Student: The target is a GyrI-like domain-containing protein from Paenibacillus.

Target sequence: MNYRIETKESFQVFGIERVFQTSGDGDGPTTPGGLWQQCHANGEVERLATNAGELPVYLSKDLYKVHAVCSYRKTEKDTFPYMLCSFKSDSSKTEGYSEITIPSHTWAIFPSELFTWDQFNDSIESLYHRFYSEWLPTAGYEQVDGMEFEVYGGRDGLNYVELWFAVRKTS

Starting minibinder: MFLSEQAVEILSSGDDEGLEEFKKLLKEYIESDDYEGEQLFTAMNAAYAAYQEHNPDVTMKTFFAKIEEYLDD

This is the structural model for those sequences.
Amino acid sequence: MNYRIETKESFQVFGIERVFQTSGDGDGPTTPGGLWQQCHANGEVERLATNAGELPVYLSKDLYKVHAVCSYRKTEKDTFPYMLCSFKSDSSKTEGYSEITIPSHTWAIFPSELFTWDQFNDSIESLYHRFYSEWLPTAGYEQVDGMEFEVYGGRDGLNYVELWFAVRKTS
Amino acid sequence: MFLSEQAVEILSSGDDEGLEEFKKLLKEYIESDDYEGEQLFTAMNAAYAAYQEHNPDVTMKTFFAKIEEYLDD
Repeated sequence: MNYRIETKESFQVFGIERVFQTSGDGDGPTTPGGLWQQCHANGEVERLATNAGELPVYLSKDLYKVHAVCSYRKTEKDTFPYMLCSFKSDSSKTEGYSEITIPSHTWAIFPSELFTWDQFNDSIESLYHRFYSEWLPTAGYEQVDGMEFEVYGGRDGLNYVELWFAVRKTS
Repeated sequence: MFLSEQAVEILSSGDDEGLEEFKKLLKEYIESDDYEGEQLFTAMNAAYAAYQEHNPDVTMKTFFAKIEEYLDD
């Protein structure tokens, strides 16, 4: 099972935030997938990527500019916050976006293999299955607030995704 | 004009002519030596979003497979 554990210092992200229903399975704009689709179609993803500027030096240069984070703050019962986000650097232009600080955490990081476009959804779903169904039940860790990132990158003309889950040991 | 903006413009009609034009745009982009993976990634997702609006039964997997087959040529 390919994964790594990393403790990361606090960092900032900024972007487009929405609050979704935990049990709201509606299609389109009422889901995180719907937010991505809307923002792709209306140019907001490209605009955010442009405003992100250069990646922070502590990140892999293979990473793309636009990612997602959820459950980074408390919201009303049966809801969760979700942000299409970029990592903030000195060159970022953050005016007009939501901006948050991610506290220092230990992260369980699950990278995909490099994938072709038709494998996009299967690659992501495989990582969720590996974390929730295979790793977490026996790992000796628990999730912190359910906070997670979807982090996208590319190498060798192909794409990959990493899921970052905030965790701590259960000792 | 960003590649993703061109993708949306071309595929907003949702027809086969738009799809063929998009495939040609992508091939030209990939062969241009100015190729950036992130711009392609963003353009592919934008293309799907625009195309699906008029083709609600198309899945992301099916759309990308069709486009990717062309790009592998």

Tutor: All structures and binding outcomes here are computed, not measured.

Student: What does T42S do to the binder?

Tutor: Predicted affinity increases greatly. Thr42, in the binder's third helix, only grazes the target, whereas Ser42 hydrogen-bonds to target His40 and rests against Glu46. Dropping the methyl group may let the hydroxyl settle closer. This variant becomes the best design so far.

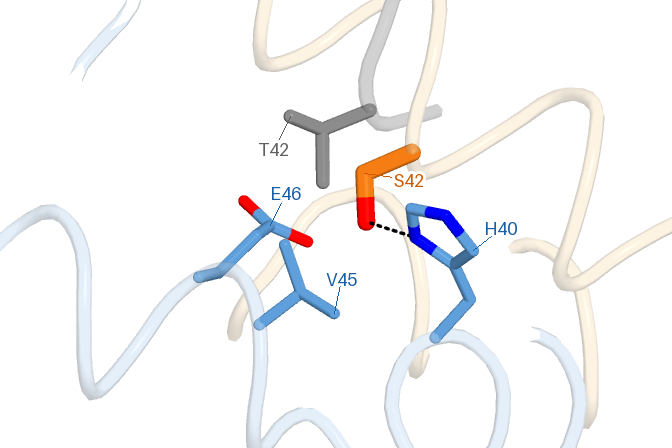
T42S beside target His40, Val45 and Glu46, with the old side chain gray, the new one orange and target residues blue. Only one of the repeated predictions is pictured each time, with dashes for its possible hydrogen bonds; the text goes by what most predictions agree on, which may be fewer bonds.

Student: What if we add F2M and A65N?

Tutor: That variant ranks worse and is dropped. Near the binder's N-terminus, Phe2 lies against target Gly43, Glu46 and Arg47, but Met2 keeps only Glu46. Binder Asn65 gains a hydrogen bond to target Asp118, which may not make up for losing the ring's broad surface.

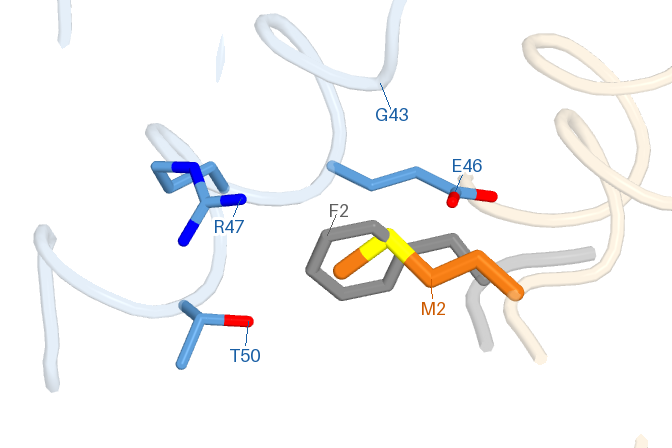
F2M with target Gly43, Glu46, Arg47 and Thr50.

Student: And V8A with G37R?

Tutor: Together they are expected to help, and both carry forward. Binder Ala8 touches target Ala41, as valine does. Binder Gly37 hardly reaches the target, while Arg37 stretches along Tyr64, Trp117, Gly157 and Leu158, hydrogen-bonding to Asn159 and the Gly157 backbone. That reach is the likelier explanation, though neither mutation is tested alone.

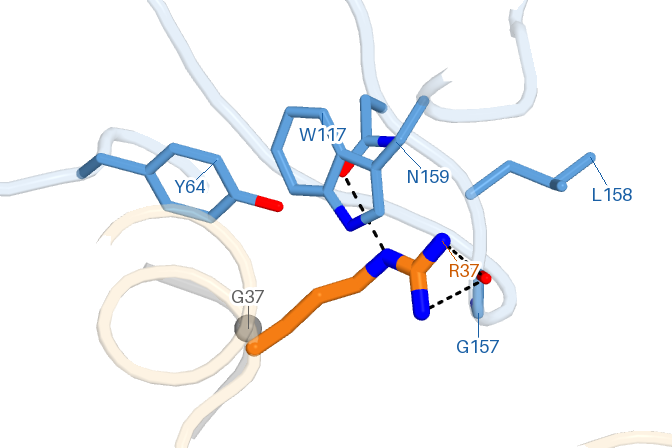
G37R with target Tyr64, Trp117, Gly157, Leu158 and Asn159.

Student: How about M60Q and D73Q?

Tutor: The ranking is about the same, so neither is kept. In the binder's fourth helix, Gln60 turns methionine's faint contact with target Asn121 into a hydrogen bond, without evident benefit. Binder position 73 has no lasting target contact either way.

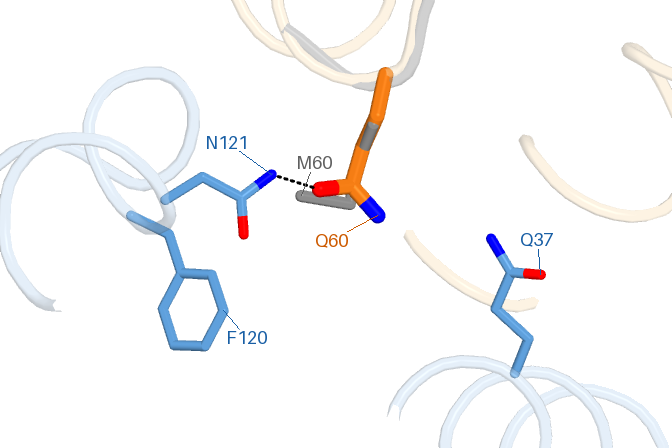
M60Q with target Gln37, Phe120 and Asn121.

Student: What happens with E38N and F41Y?

Tutor: The variant ranks far worse, and its placement on the target is too uncertain to read contacts from. In the best design so far, binder Glu38 hydrogen-bonds to the backbone of target Lys65 and Val66, and binder Phe41 nestles against target His40, Trp117 and Phe120. A shorter side chain might miss that backbone, or an added hydroxyl might crowd the aromatic patch.

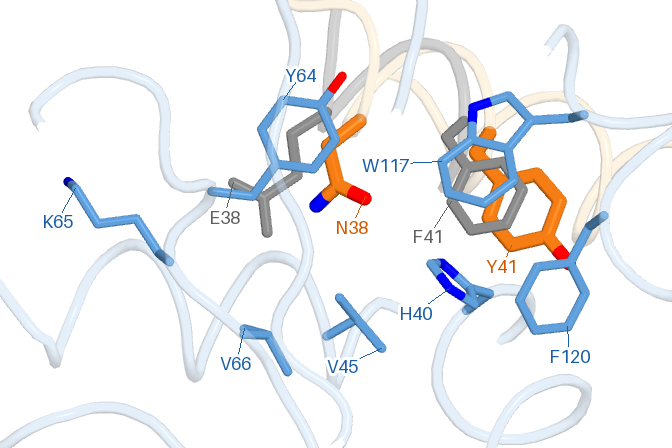
E38N and F41Y with target His40, Tyr64, Lys65, Val66, Trp117 and Phe120.

Student: What about E5N with Q52T?

Tutor: This pair is predicted to bind much more weakly and is discarded. Binder Glu5 leans on target Asn42 and Gly43, which Asn5 only brushes. Binder Gln52 hydrogen-bonds to target Gln37, and Thr52 loses that bond. Both replacements are shorter, so lost reach is a plausible cause.

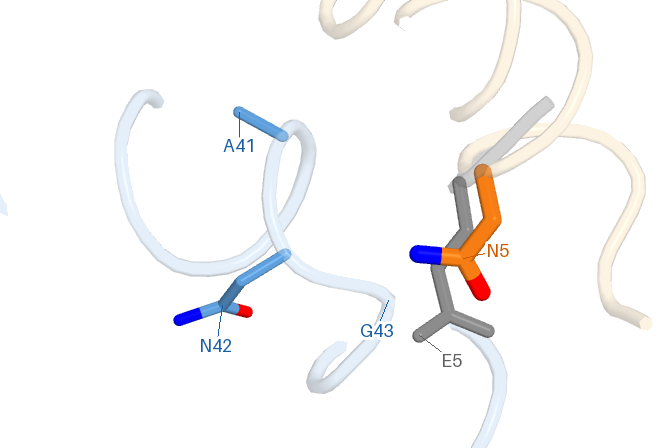
E5N with target Ala41, Asn42 and Gly43.

Student: And Y48N with K61Y?

Tutor: Predicted affinity decreases sharply, so these are left behind. Binder Lys61 forms a salt bridge with target Asp122, which neutral tyrosine cannot do. Binder Asn48 loses tyrosine's light touch on target Gln37, and binder Met44 slips off target Trp117. The missing charge may matter, but either mutation could be responsible.

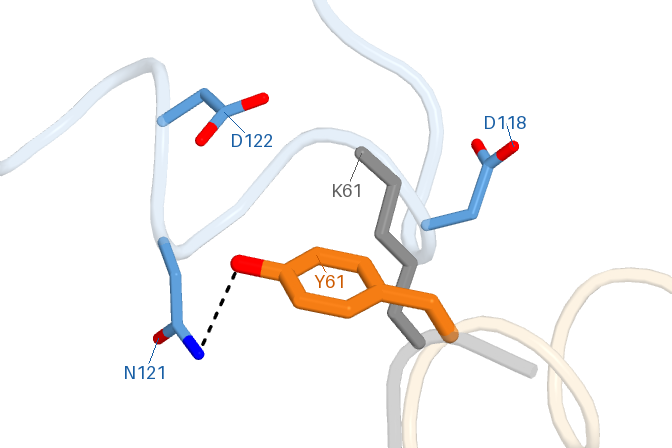
K61Y with target Asp118, Asn121 and Asp122.

Student: How do Q39K and N45W fare?

Tutor: They rank better, giving a new best design so far. Binder Asn45 contacts only target His40, while Trp45 spans Gln37, His40, Trp117 and Phe120, suggesting that a large ring suits this aromatic patch. Binder Lys39 stays against target Glu46, now offering an opposite charge, so it may share the credit.

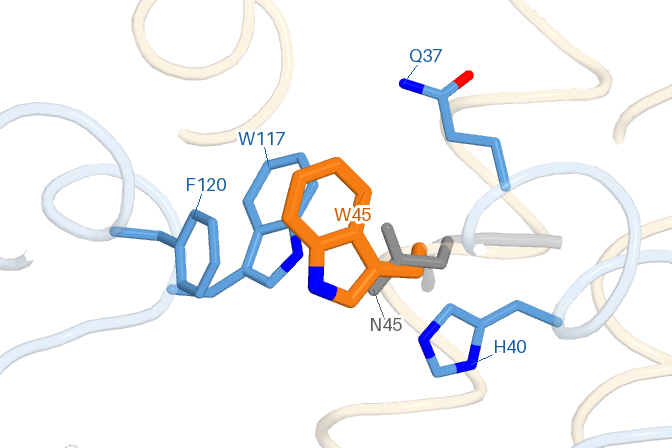
N45W with target Gln37, His40, Trp117 and Phe120.

Student: On that background, what do M60Q and E68N do?

Tutor: They are expected to hurt and are not kept. Binder Met60 now lies against target Trp117 and Asp118, and Gln60 trades this for a hydrogen bond to Asn121. Binder Asn68 adds a bond to target Asp118, where Glu68 has no stable contact. However, binder Trp45 and Tyr48 both lose target Trp117, which may outweigh the new bonds.

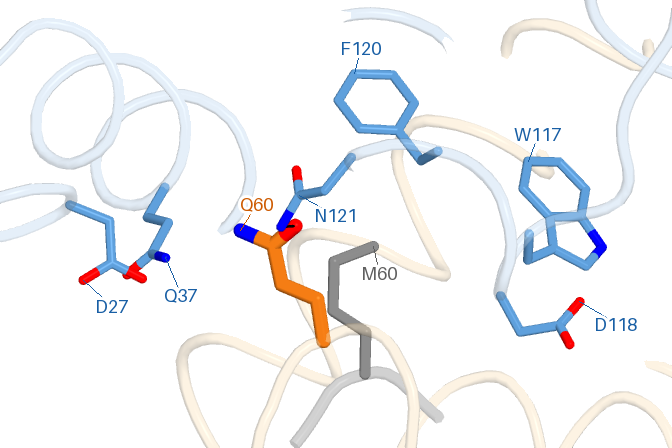
M60Q with target Gln37, Trp117, Asp118, Phe120 and Asn121.

Student: And M60Q with E28D?

Tutor: Predicted affinity decreases, and the best design so far stands. Position 28, in the binder's second helix, stays off the interface. Binder Gln60 again bonds to target Asn121, with the same loss of packing on Trp117.

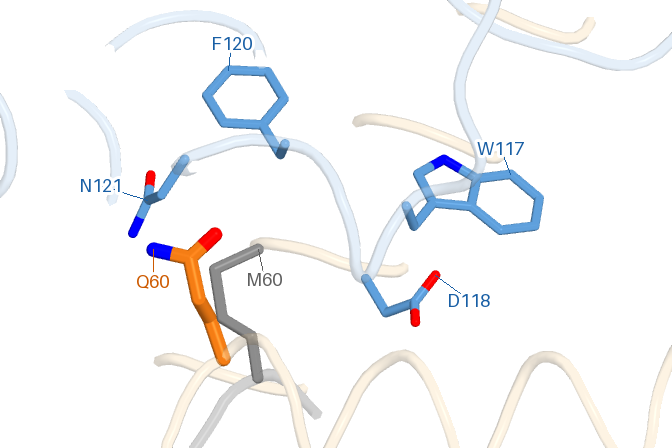
M60Q with target Trp117, Asp118, Phe120 and Asn121.

Student: What about S4H and F41Q?

Tutor: That variant ranks far worse, with no reliable bound arrangement. In the best design so far, binder Ser4 hydrogen-bonds to target Glu46 and the His40 backbone, and binder Phe41 sits among target Tyr64, Phe115, Trp117, Phe120 and Asn159. Histidine may be too bulky for the first site, and glutamine too polar for the second.

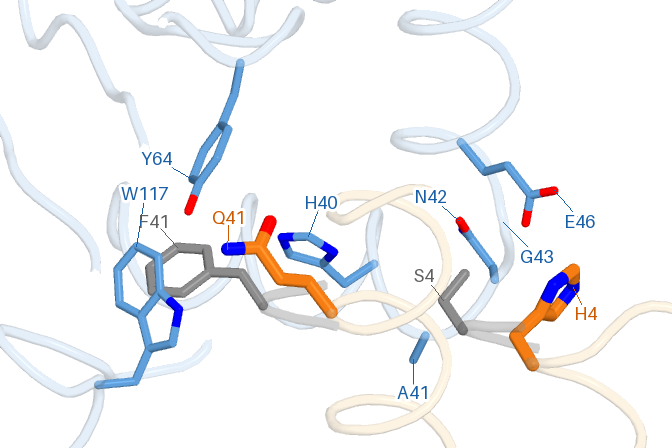
S4H and F41Q with target His40, Gly43, Glu46, Tyr64 and Trp117.

Student: What does S4T do alone?

Tutor: It is predicted to bind far more weakly, so serine stays. Binder Thr4 keeps the hydrogen bonds to target Glu46 but loses the one to the His40 backbone. Further away, binder Lys61 loses its salt bridge to target Asp122. Perhaps the site is so tight that an extra methyl group shifts the binder.

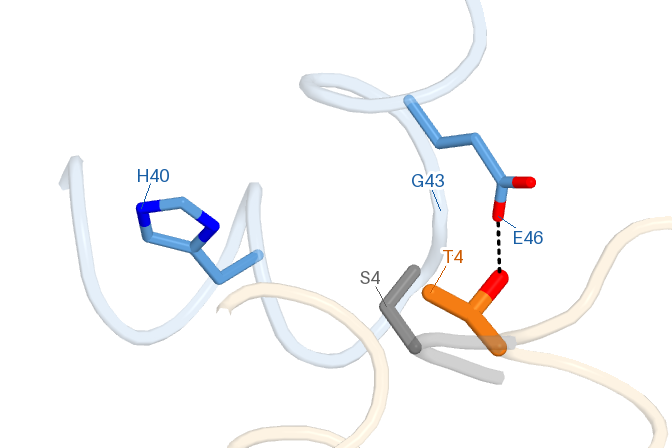
S4T with target His40, Gly43 and Glu46.

Student: How about M60Q with F64G?

Tutor: Predicted affinity is essentially unchanged, and neither is adopted. Binder Gly64 gives up most of phenylalanine's contact with target Trp117 and Asp118. Binder Gln60 here stays against target Trp117 and hydrogen-bonds to its backbone and to Asn121. The contacts don't clearly explain why removing a whole ring is tolerated.

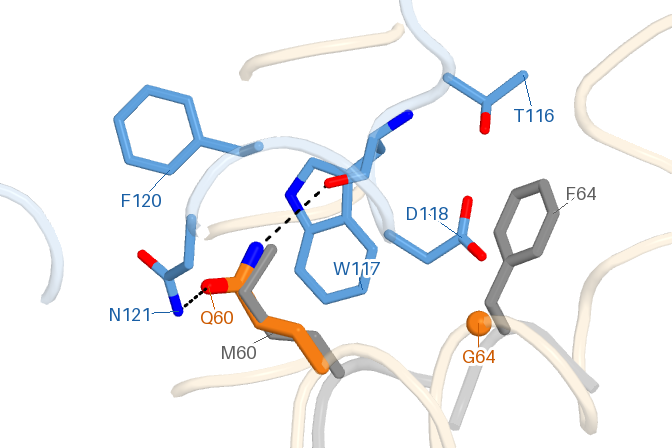
M60Q and F64G with target Thr116, Trp117, Asp118, Phe120 and Asn121.

Student: And E36D?

Tutor: It ranks about level and is not retained. This binder loop position keeps its negative charge and has no persistent target contact in either form, although some contacts elsewhere rearrange.

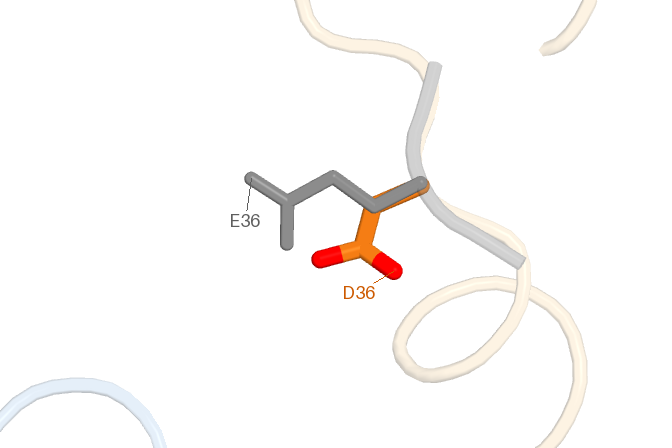
E36D, with no target residue close enough to draw.

Student: What do I30M and M60Q do together?

Tutor: They are expected to hurt and are set aside. Binder position 30 stays clear of the target. Binder Gln60 bonds to target Asn121, while binder Trp45 and Tyr48 again lose target Trp117.

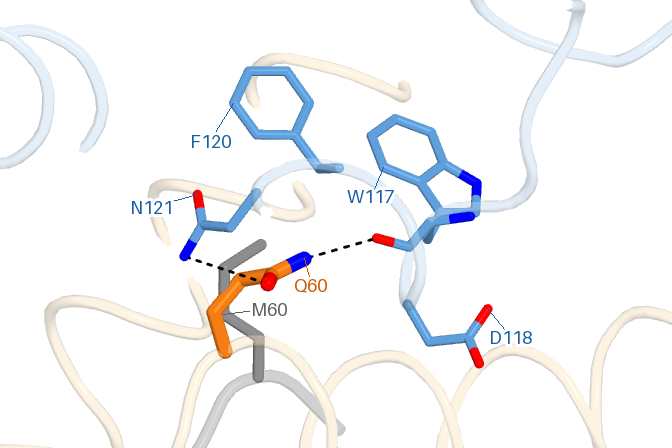
M60Q with target Trp117, Asp118, Phe120 and Asn121.

Student: And M60Q by itself?

Tutor: It ranks worse, so methionine stays. Binder Gln60 hydrogen-bonds to target Asn121 and the Trp117 backbone, but binder Trp45 loses target Gln37 and Trp117, and binder Tyr48 loses Trp117 too. Those losses accompany every Gln60 variant that ranks worse, and neither of those that rank level. I infer that glutamine is costly when it disturbs this packing.

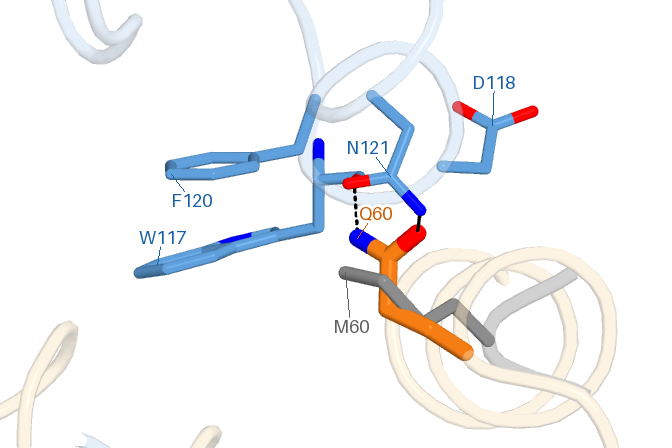
M60Q with target Trp117, Asp118, Phe120 and Asn121.

Student: Which design is best overall?

Tutor: The one carrying V8A, G37R, Q39K, T42S and N45W. It ranks far better than the start, with a confidently predicted interface.

Final sequence: MFLSEQAAEILSSGDDEGLEEFKKLLKEYIESDDYEREKLFSAMWAAYAAYQEHNPDVTMKTFFAKIEEYLDD

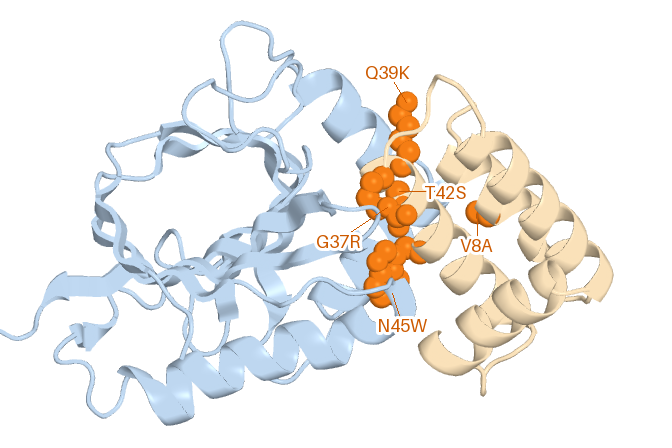
The whole final complex, with the target pale blue, the binder pale orange and side chains that differ from the start as orange spheres.

Student: So what does this target want from a binder?

Tutor: The predictions favor aromatic and nonpolar side chains around target Trp117 and Phe120, supplied by binder Phe41 and Trp45 with support from Met44, Tyr48 and Met60. Near target His40 and Glu46 they favor small hydrogen-bonding residues: serine beats threonine at both binder positions 4 and 42.

With less certainty, since these positions change only in pairs, they favor Phe2 against the target's Glu46 region, long side chains at binder positions 5 and 52, Arg37 reaching target Gly157, Glu38 bonding to the target backbone at Lys65 and Val66, and Lys61 opposite target Asp122.

They disfavor extra bulk at the binder's serines, probably polar replacements for Phe41, and new hydrogen bonds that come at the expense of packing on target Trp117.